Scientist: The target is a putative DNA replication protein from Streptococcus: MGNRRMMSKTVTQTQRFLTLPLEAQAFYFHMLQNTDDDGVCEAYMILRLTGLTEDILDILEEAELVKQLNDELVYHITDFHEQNYIDMRRYNESKYVGLLYEYDILTTKEYHDLS

The starting binder is a nanobody, numbered sequentially along its chain: QVQLQESGGGLVQAGGSLRLSCAASGGVSSIDQMAWFRQAPGKAREFAAGIEVGDGSTDYEDSVKGRFTISRDNAKNTMYLQMNSLKPEDTAVYYCAAATFRYDSGGDIVGMRFYWGKGTQVTVSS

Predicted complex (target, then binder):
Amino acid sequence: MGNRRMMSKTVTQTQRFLTLPLEAQAFYFHMLQNTDDDGVCEAYMILRLTGLTEDILDILEEAELVKQLNDELVYHITDFHEQNYIDMRRYNESKYVGLLYEYDILTTKEYHDLS
Amino acid sequence: QVQLQESGGGLVQAGGSLRLSCAASGGVSSIDQMAWFRQAPGKAREFAAGIEVGDGSTDYEDSVKGRFTISRDNAKNTMYLQMNSLKPEDTAVYYCAAATFRYDSGGDIVGMRFYWGKGTQVTVSS
């Protein structure tokens, strides 16, 4: 997991984001800081550490800020690559890469399905 | 929406050579970096060689330096990996990758997208 992630005003200064409950906004920031290089976050431990409940994740998913990848609370941050860059020389592939293909998030599959 | 198609993989004897190709199409004017990654059996996908589209600068993983050469033909939008002095340890699926960067008004990189090919198998027999 990277040590730092960027947040873009194109996400955080939208009505979509700013109208969320403050706890959901804060949880999004925690999720973003706990992503692998493909934008995948294991949200369970963040919930335990923050004391928030799974309904926060439902709020974020309804807002299309995250997408649930499995029933173990593994999520993709929808706009991760619009907010962050990874130099290819330092890129570490997600252990959830198979799920990223399954949900058409990786570029090759996304490209073929856009027609 | 960049498409990437690898070719040129196959079976080769140790000490031999192969040349991989990766043809890019769709959105190619926005590509900022291209690279080859490889995945040996039971291992994670790892960077092997990369090229910056703008200035042509290259970089290599230490284990392939001096043996592999990455290049790009801008007119064909095709990247190549010349692999010489191949070793059994080079056996892997080789993936072409491309990155597009998003810039802010100050010219700083603020986002990116990766595009991946399906991979091509390279097998080096001893």

Colleague: All the structures and binding outcomes here are computed predictions, not assay measurements.

Scientist: Binder M112 lies against target Y85 and I86 and forms backbone hydrogen bonds with H81 and N84. Tell me plainly whether M112S helps or harms predicted binding.

Colleague: It helps greatly, giving the best design so far. Serine keeps the backbone bonds and the Y85 contact, and adds hydrogen bonds to target H81 and the I86 backbone. Binder R45 also gains hydrogen bonds to target E93 and Y101. A small hydroxyl-bearing side chain probably fits this close approach of backbones better than methionine.

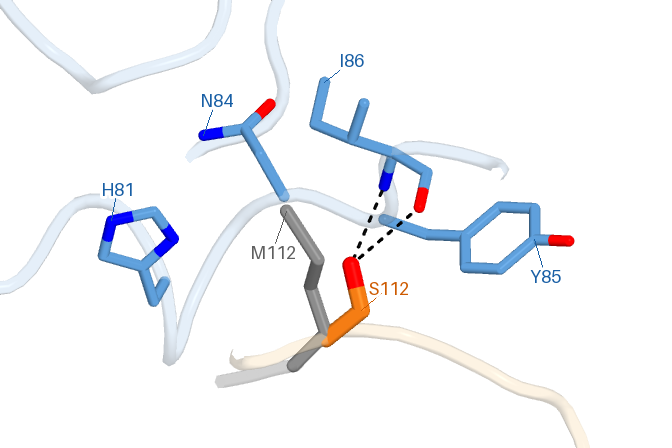
M112S beside target H81, N84, Y85 and I86, with the old side chain gray, the new one orange and target residues blue. In every panel, a dashed line is a polar contact in that particular model; the text goes by what most predictions agree on, which may be fewer bonds.

Scientist: Keeping S112, next come A99Y and V110M. Binder A99 touches target M88, and V110 pairs backbones with target N84. Do the predictions make this variant worth pursuing?

Colleague: No, it is predicted to bind far worse. No reliable pose emerges. Tyrosine may crowd target M88, but this design cannot separate the two substitutions.

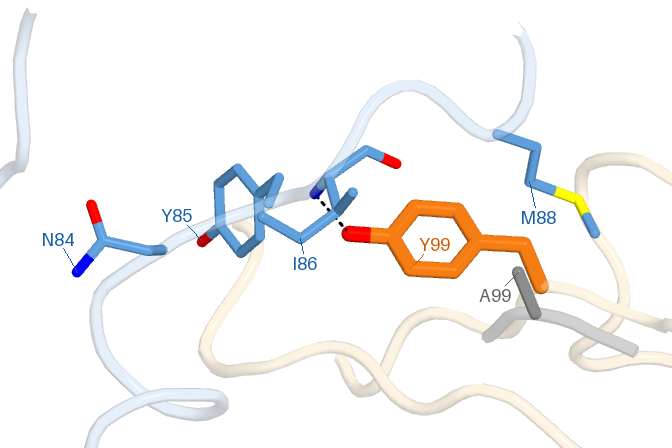
A99Y with target N84, Y85, I86 and M88.

Scientist: Binder Q33 rests on target M88. Imagine the best design so far with only Q33L changed. How would its modelled affinity compare?

Colleague: It is predicted to be much lower. The binder's placement is uncertain, so contacts cannot explain why. Perhaps this spot suits a polar tip better than a branched hydrocarbon.

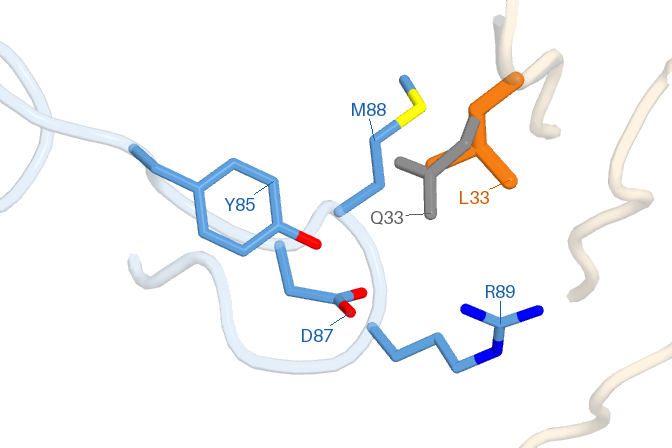
Q33L laid onto the earlier design's pose, with target Y85, D87, M88 and R89.

Scientist: Now Q33R, at that same M88 contact, comes with R113D. Binder R113 touches target H81 and forms a salt bridge with E82. For predicted binding, is this an upgrade or a downgrade?

Colleague: A large downgrade, without a dependable bound structure. Aspartate would put a negative charge near target E82, plausibly turning attraction into repulsion, though Q33R may contribute too.

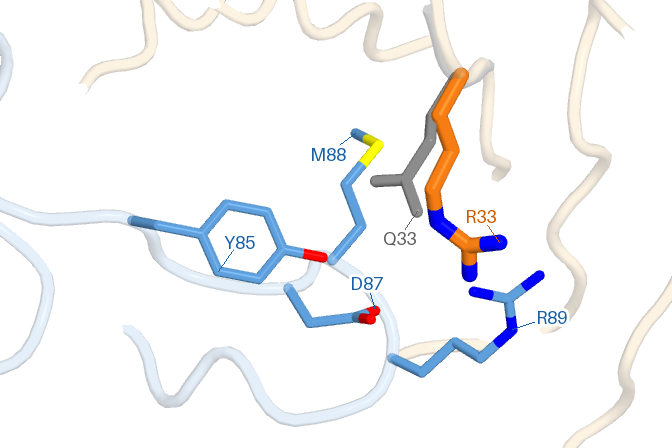
Q33R laid onto the earlier design's pose, with target Y85, D87, M88 and R89.

Scientist: Binder G111 only grazes target H81, E82, N84 and Y85. Does G111T help or harm predicted binding?

Colleague: It harms it. Threonine settles against target H81, E82 and Q83, but binder V110 loses its backbone bond to target N84, and binder E52 ends up near the like-charged target D87. Glycine probably lets the loop sit in a way that an added side chain disturbs.

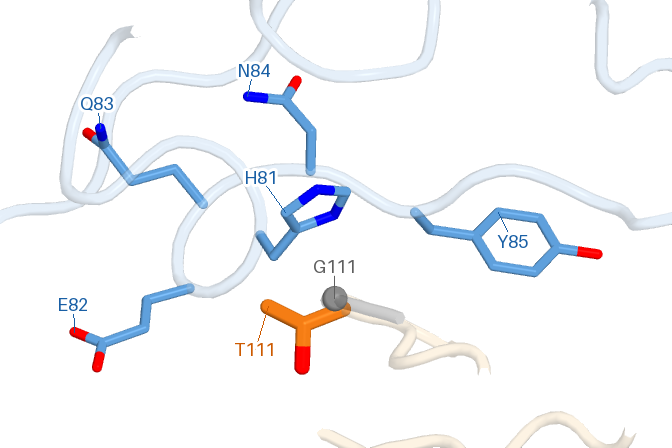
G111T with target H81, E82, Q83, N84 and Y85.

Scientist: R113P replaces the binder arginine that meets target H81 and E82. Is it worth pursuing for predicted binding?

Colleague: No, it is expected to bind worse. Proline still touches H81 but cannot form the salt bridge. The pose shifts, and binder R102 loses its hydrogen bond to the target E82 backbone. Both the missing charge and proline's rigidity could matter.

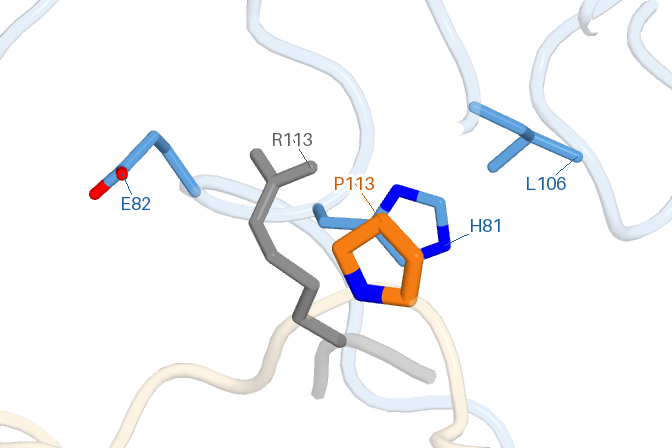
R113P with target H81, E82 and L106.

Scientist: Binder F101 leans on target Y85, while S112 touches Y85 and hydrogen-bonds to H81, N84 and I86. With F101Y and S112L, how would computed affinity compare with the best design so far?

Colleague: It comes out far lower, and the complex has no trustworthy arrangement. Leucine lacks serine's hydroxyl and may push the paired backbones apart, although the effect of F101Y is not isolated.

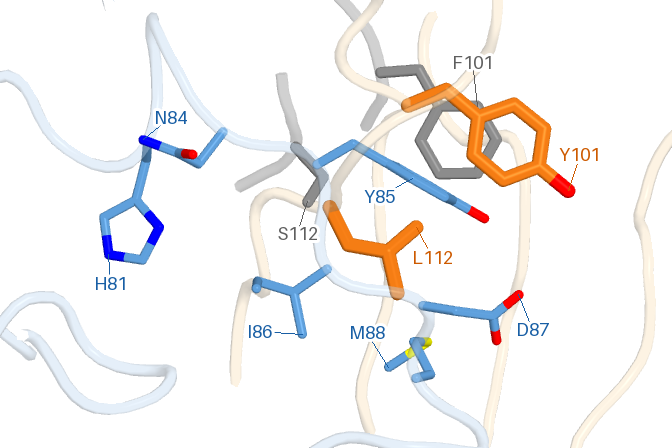
S112L and F101Y laid onto the earlier design's pose, with target H81 and N84 through M88.

Scientist: Binder Q33 contacts target M88, and binder R102 holds target E82 through packing, a salt bridge and a hydrogen bond to its backbone. Is Q33E with R102Y a predicted upgrade or downgrade?

Colleague: An upgrade, making this the best design so far. Binder E33 trades the M88 contact for a salt bridge with target R89. Y102 gives up arginine's polar bonds and lies against target H81 and E82. Charge pairing and aromatic packing are both plausible gains, so neither substitution gets sole credit.

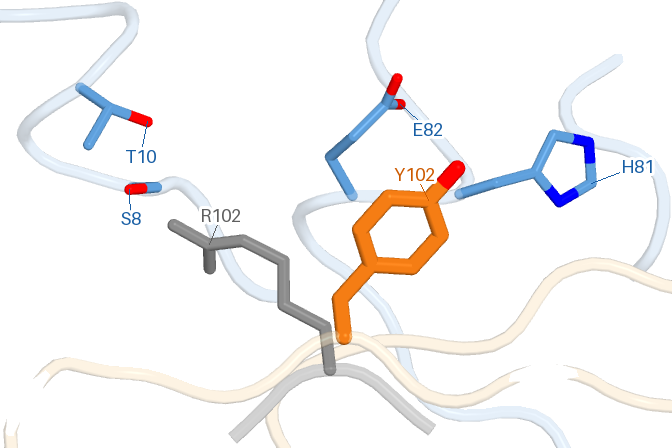
R102Y with target S8, T10, H81 and E82.

Scientist: The binder now carries E33, Y102 and S112. Its A99 still touches target M88. Does A99Y alone help or harm predicted binding?

Colleague: It harms it badly. Tyrosine touches target Y85 and M88 and hydrogen-bonds to the I86 backbone, yet binder F114 loses target I86, and binder Q3 and K118 lose target K109 and T108, respectively. The large ring probably makes its contacts at the expense of the wider fit.

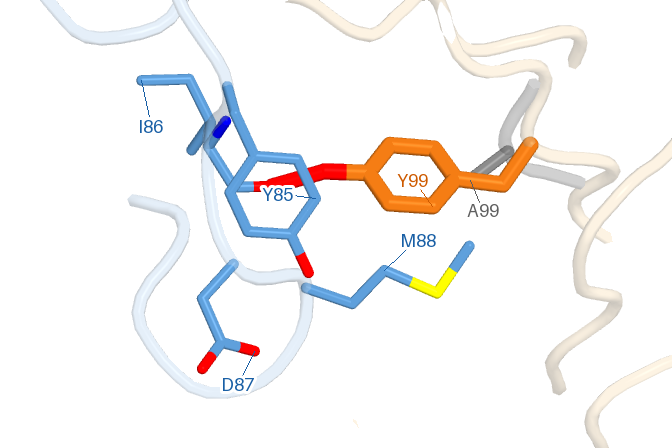
A99Y with target Y85, I86, D87 and M88.

Scientist: Binder D59 forms a salt bridge with target R89, and S112 bonds to target H81, N84 and I86. Do the predictions make D59E with S112F worth pursuing?

Colleague: No, predicted binding is far worse, with no convincing pose. Phenylalanine is probably too bulky for serine's place, as leucine may be. D59E keeps the charge but lengthens its reach, and its share is unknown.

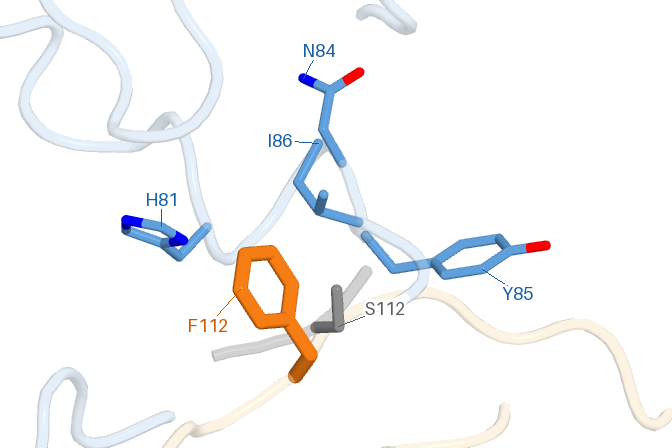
S112F with target H81, N84, Y85 and I86.

Scientist: Binder E33 pairs with target R89, while A97 just brushes target M88. Imagine changing only E33K and A97M. How would modelled affinity compare?

Colleague: It is predicted to fall far below that of the best design so far. Both new side chains touch M88, but binder A99 loses that contact. Position 33 also loses its salt bridge, although binder E61 gains one with R89. Reversed charge near R89 or crowding around M88 could be responsible.

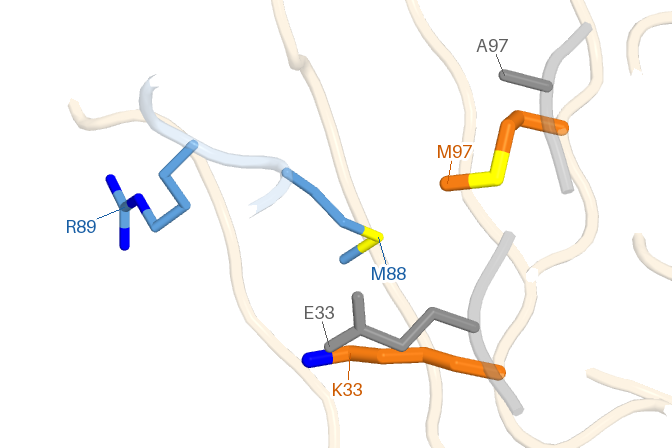
E33K and A97M with target M88 and R89.

Scientist: Binder R113 meets target H81 and E82, and F114 nestles against target I86, M88 and Y91. For predicted binding, is R113T with F114Y an upgrade or a downgrade?

Colleague: A downgrade. Threonine hardly reaches H81 and loses the E82 salt bridge. Tyrosine keeps the packing against M88 and Y91 and hydrogen-bonds to the I86 and M88 backbones, while binder A99 loses M88. The new bonds may not repay those losses, but the two effects are entangled.

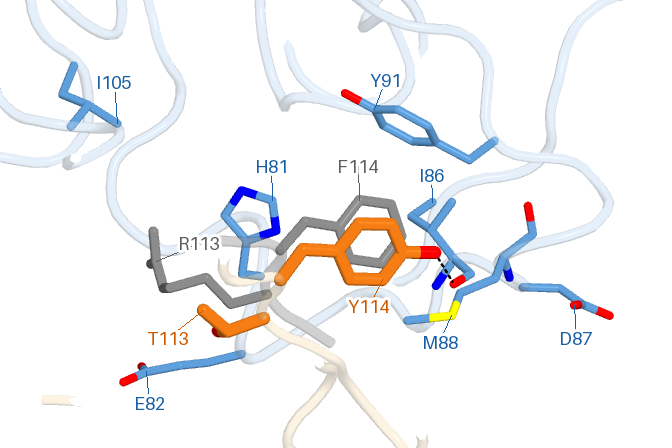
F114Y and R113T with target H81, E82, I86, M88 and Y91.

Scientist: Binder E33 and R113 form salt bridges with target R89 and E82, respectively. Does E33A with R113P help or harm predicted binding?

Colleague: It harms it greatly. Alanine only skims target M88, proline retains target H81, and binder Y102 loses its H81 contact. Removing both salt bridges is a likely cause, consistent with the earlier decline for R113P alone.

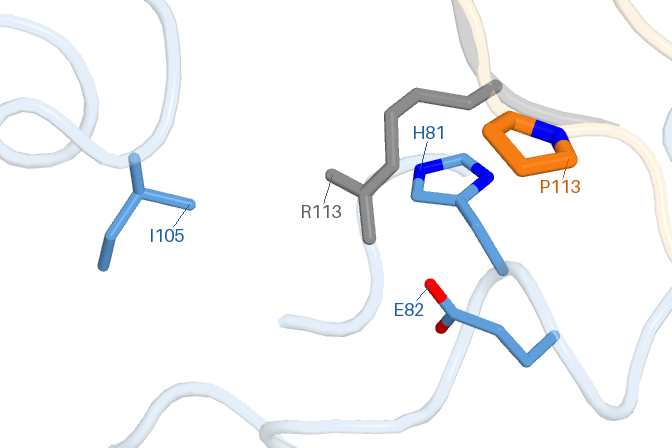
R113P with target H81, E82 and I105.

Scientist: Binder V110 pairs backbones with target N84, and F114 covers target I86, M88 and Y91. Is V110S with F114V worth pursuing for predicted binding?

Colleague: No, it is expected to bind much worse. Serine preserves the backbone bond, but valine reaches only M88, and binder F37 also loses target Y91. Removing the ring probably loosens this hydrophobic cluster, though V110S may add to the cost.

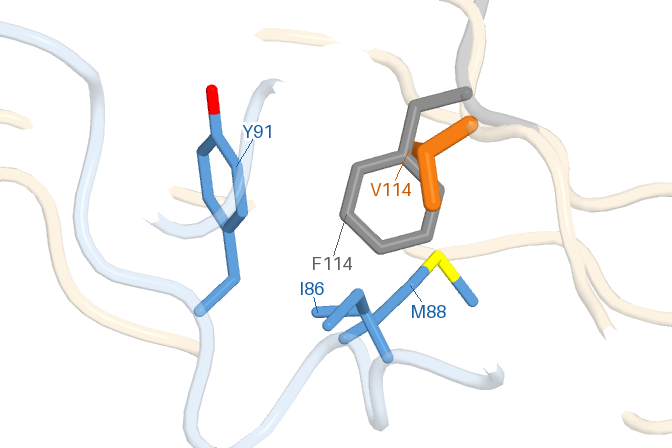
F114V with target I86, M88 and Y91.

Scientist: Imagine V110I at that N84 backbone contact, together with S112M, replacing the binder serine bonded to target H81, N84 and I86. How would computed affinity compare with the best design so far?

Colleague: It comes out much lower, and the binding geometry is unresolved. Restoring methionine reverses the first substitution and removes the hydroxyl, making it the likelier cause, but V110I cannot be excluded.

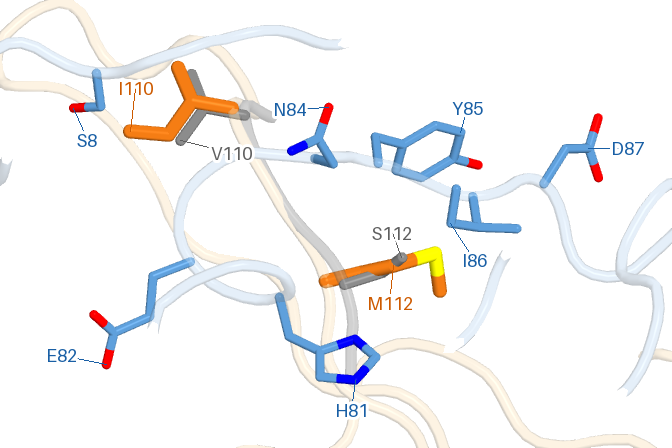
S112M and V110I with target H81, E82, N84, Y85 and I86.

Scientist: Which design is best overall?

Colleague: The one with Q33E, R102Y and M112S. It is predicted to bind far better than the start, with moderate confidence in its interface: QVQLQESGGGLVQAGGSLRLSCAASGGVSSIDEMAWFRQAPGKAREFAAGIEVGDGSTDYEDSVKGRFTISRDNAKNTMYLQMNSLKPEDTAVYYCAAATFYYDSGGDIVGSRFYWGKGTQVTVSS

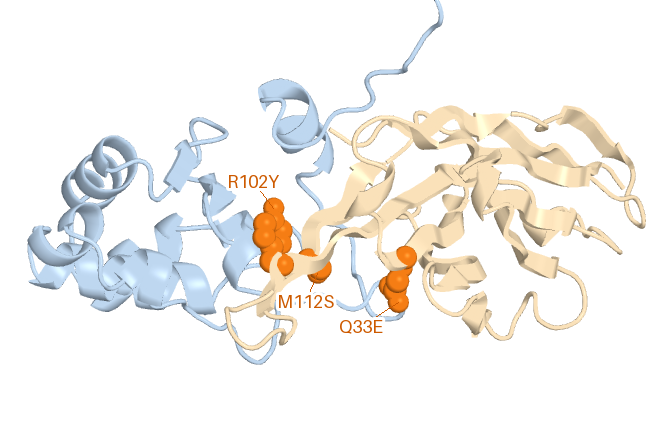
The whole final complex, with the target pale blue, the binder pale orange and side chains that differ from the start as orange spheres.

Scientist: What does this target want from a binder?

Colleague: The predictions favor a close fit along target H81 to Y91. Binder positions 110 and 112 pair with its backbone, with glycine favored at 111 and a small hydrogen-bonding serine at 112. Around target M88 and Y91, they favor an aromatic cluster of binder F37, F47, F114 and W116, with a small alanine at 99.

They also favor complementary charges: binder E33 and D59 toward target R89, binder R113 toward target E82, and binder R45 toward target E93. Binder Y102 packs by target H81 and E82, though its benefit is seen only alongside E33. The roles of F37, R45, F47 and W116 rest on modelled contacts alone.

The predictions argue against bulk at binder 99, 111 or 112, leucine at 33 and proline at 113. Less certainly, from paired substitutions, they disfavor a positive charge at 33 and losing the ring at 114. Extra local contacts seem of little use when they disturb the surrounding fit.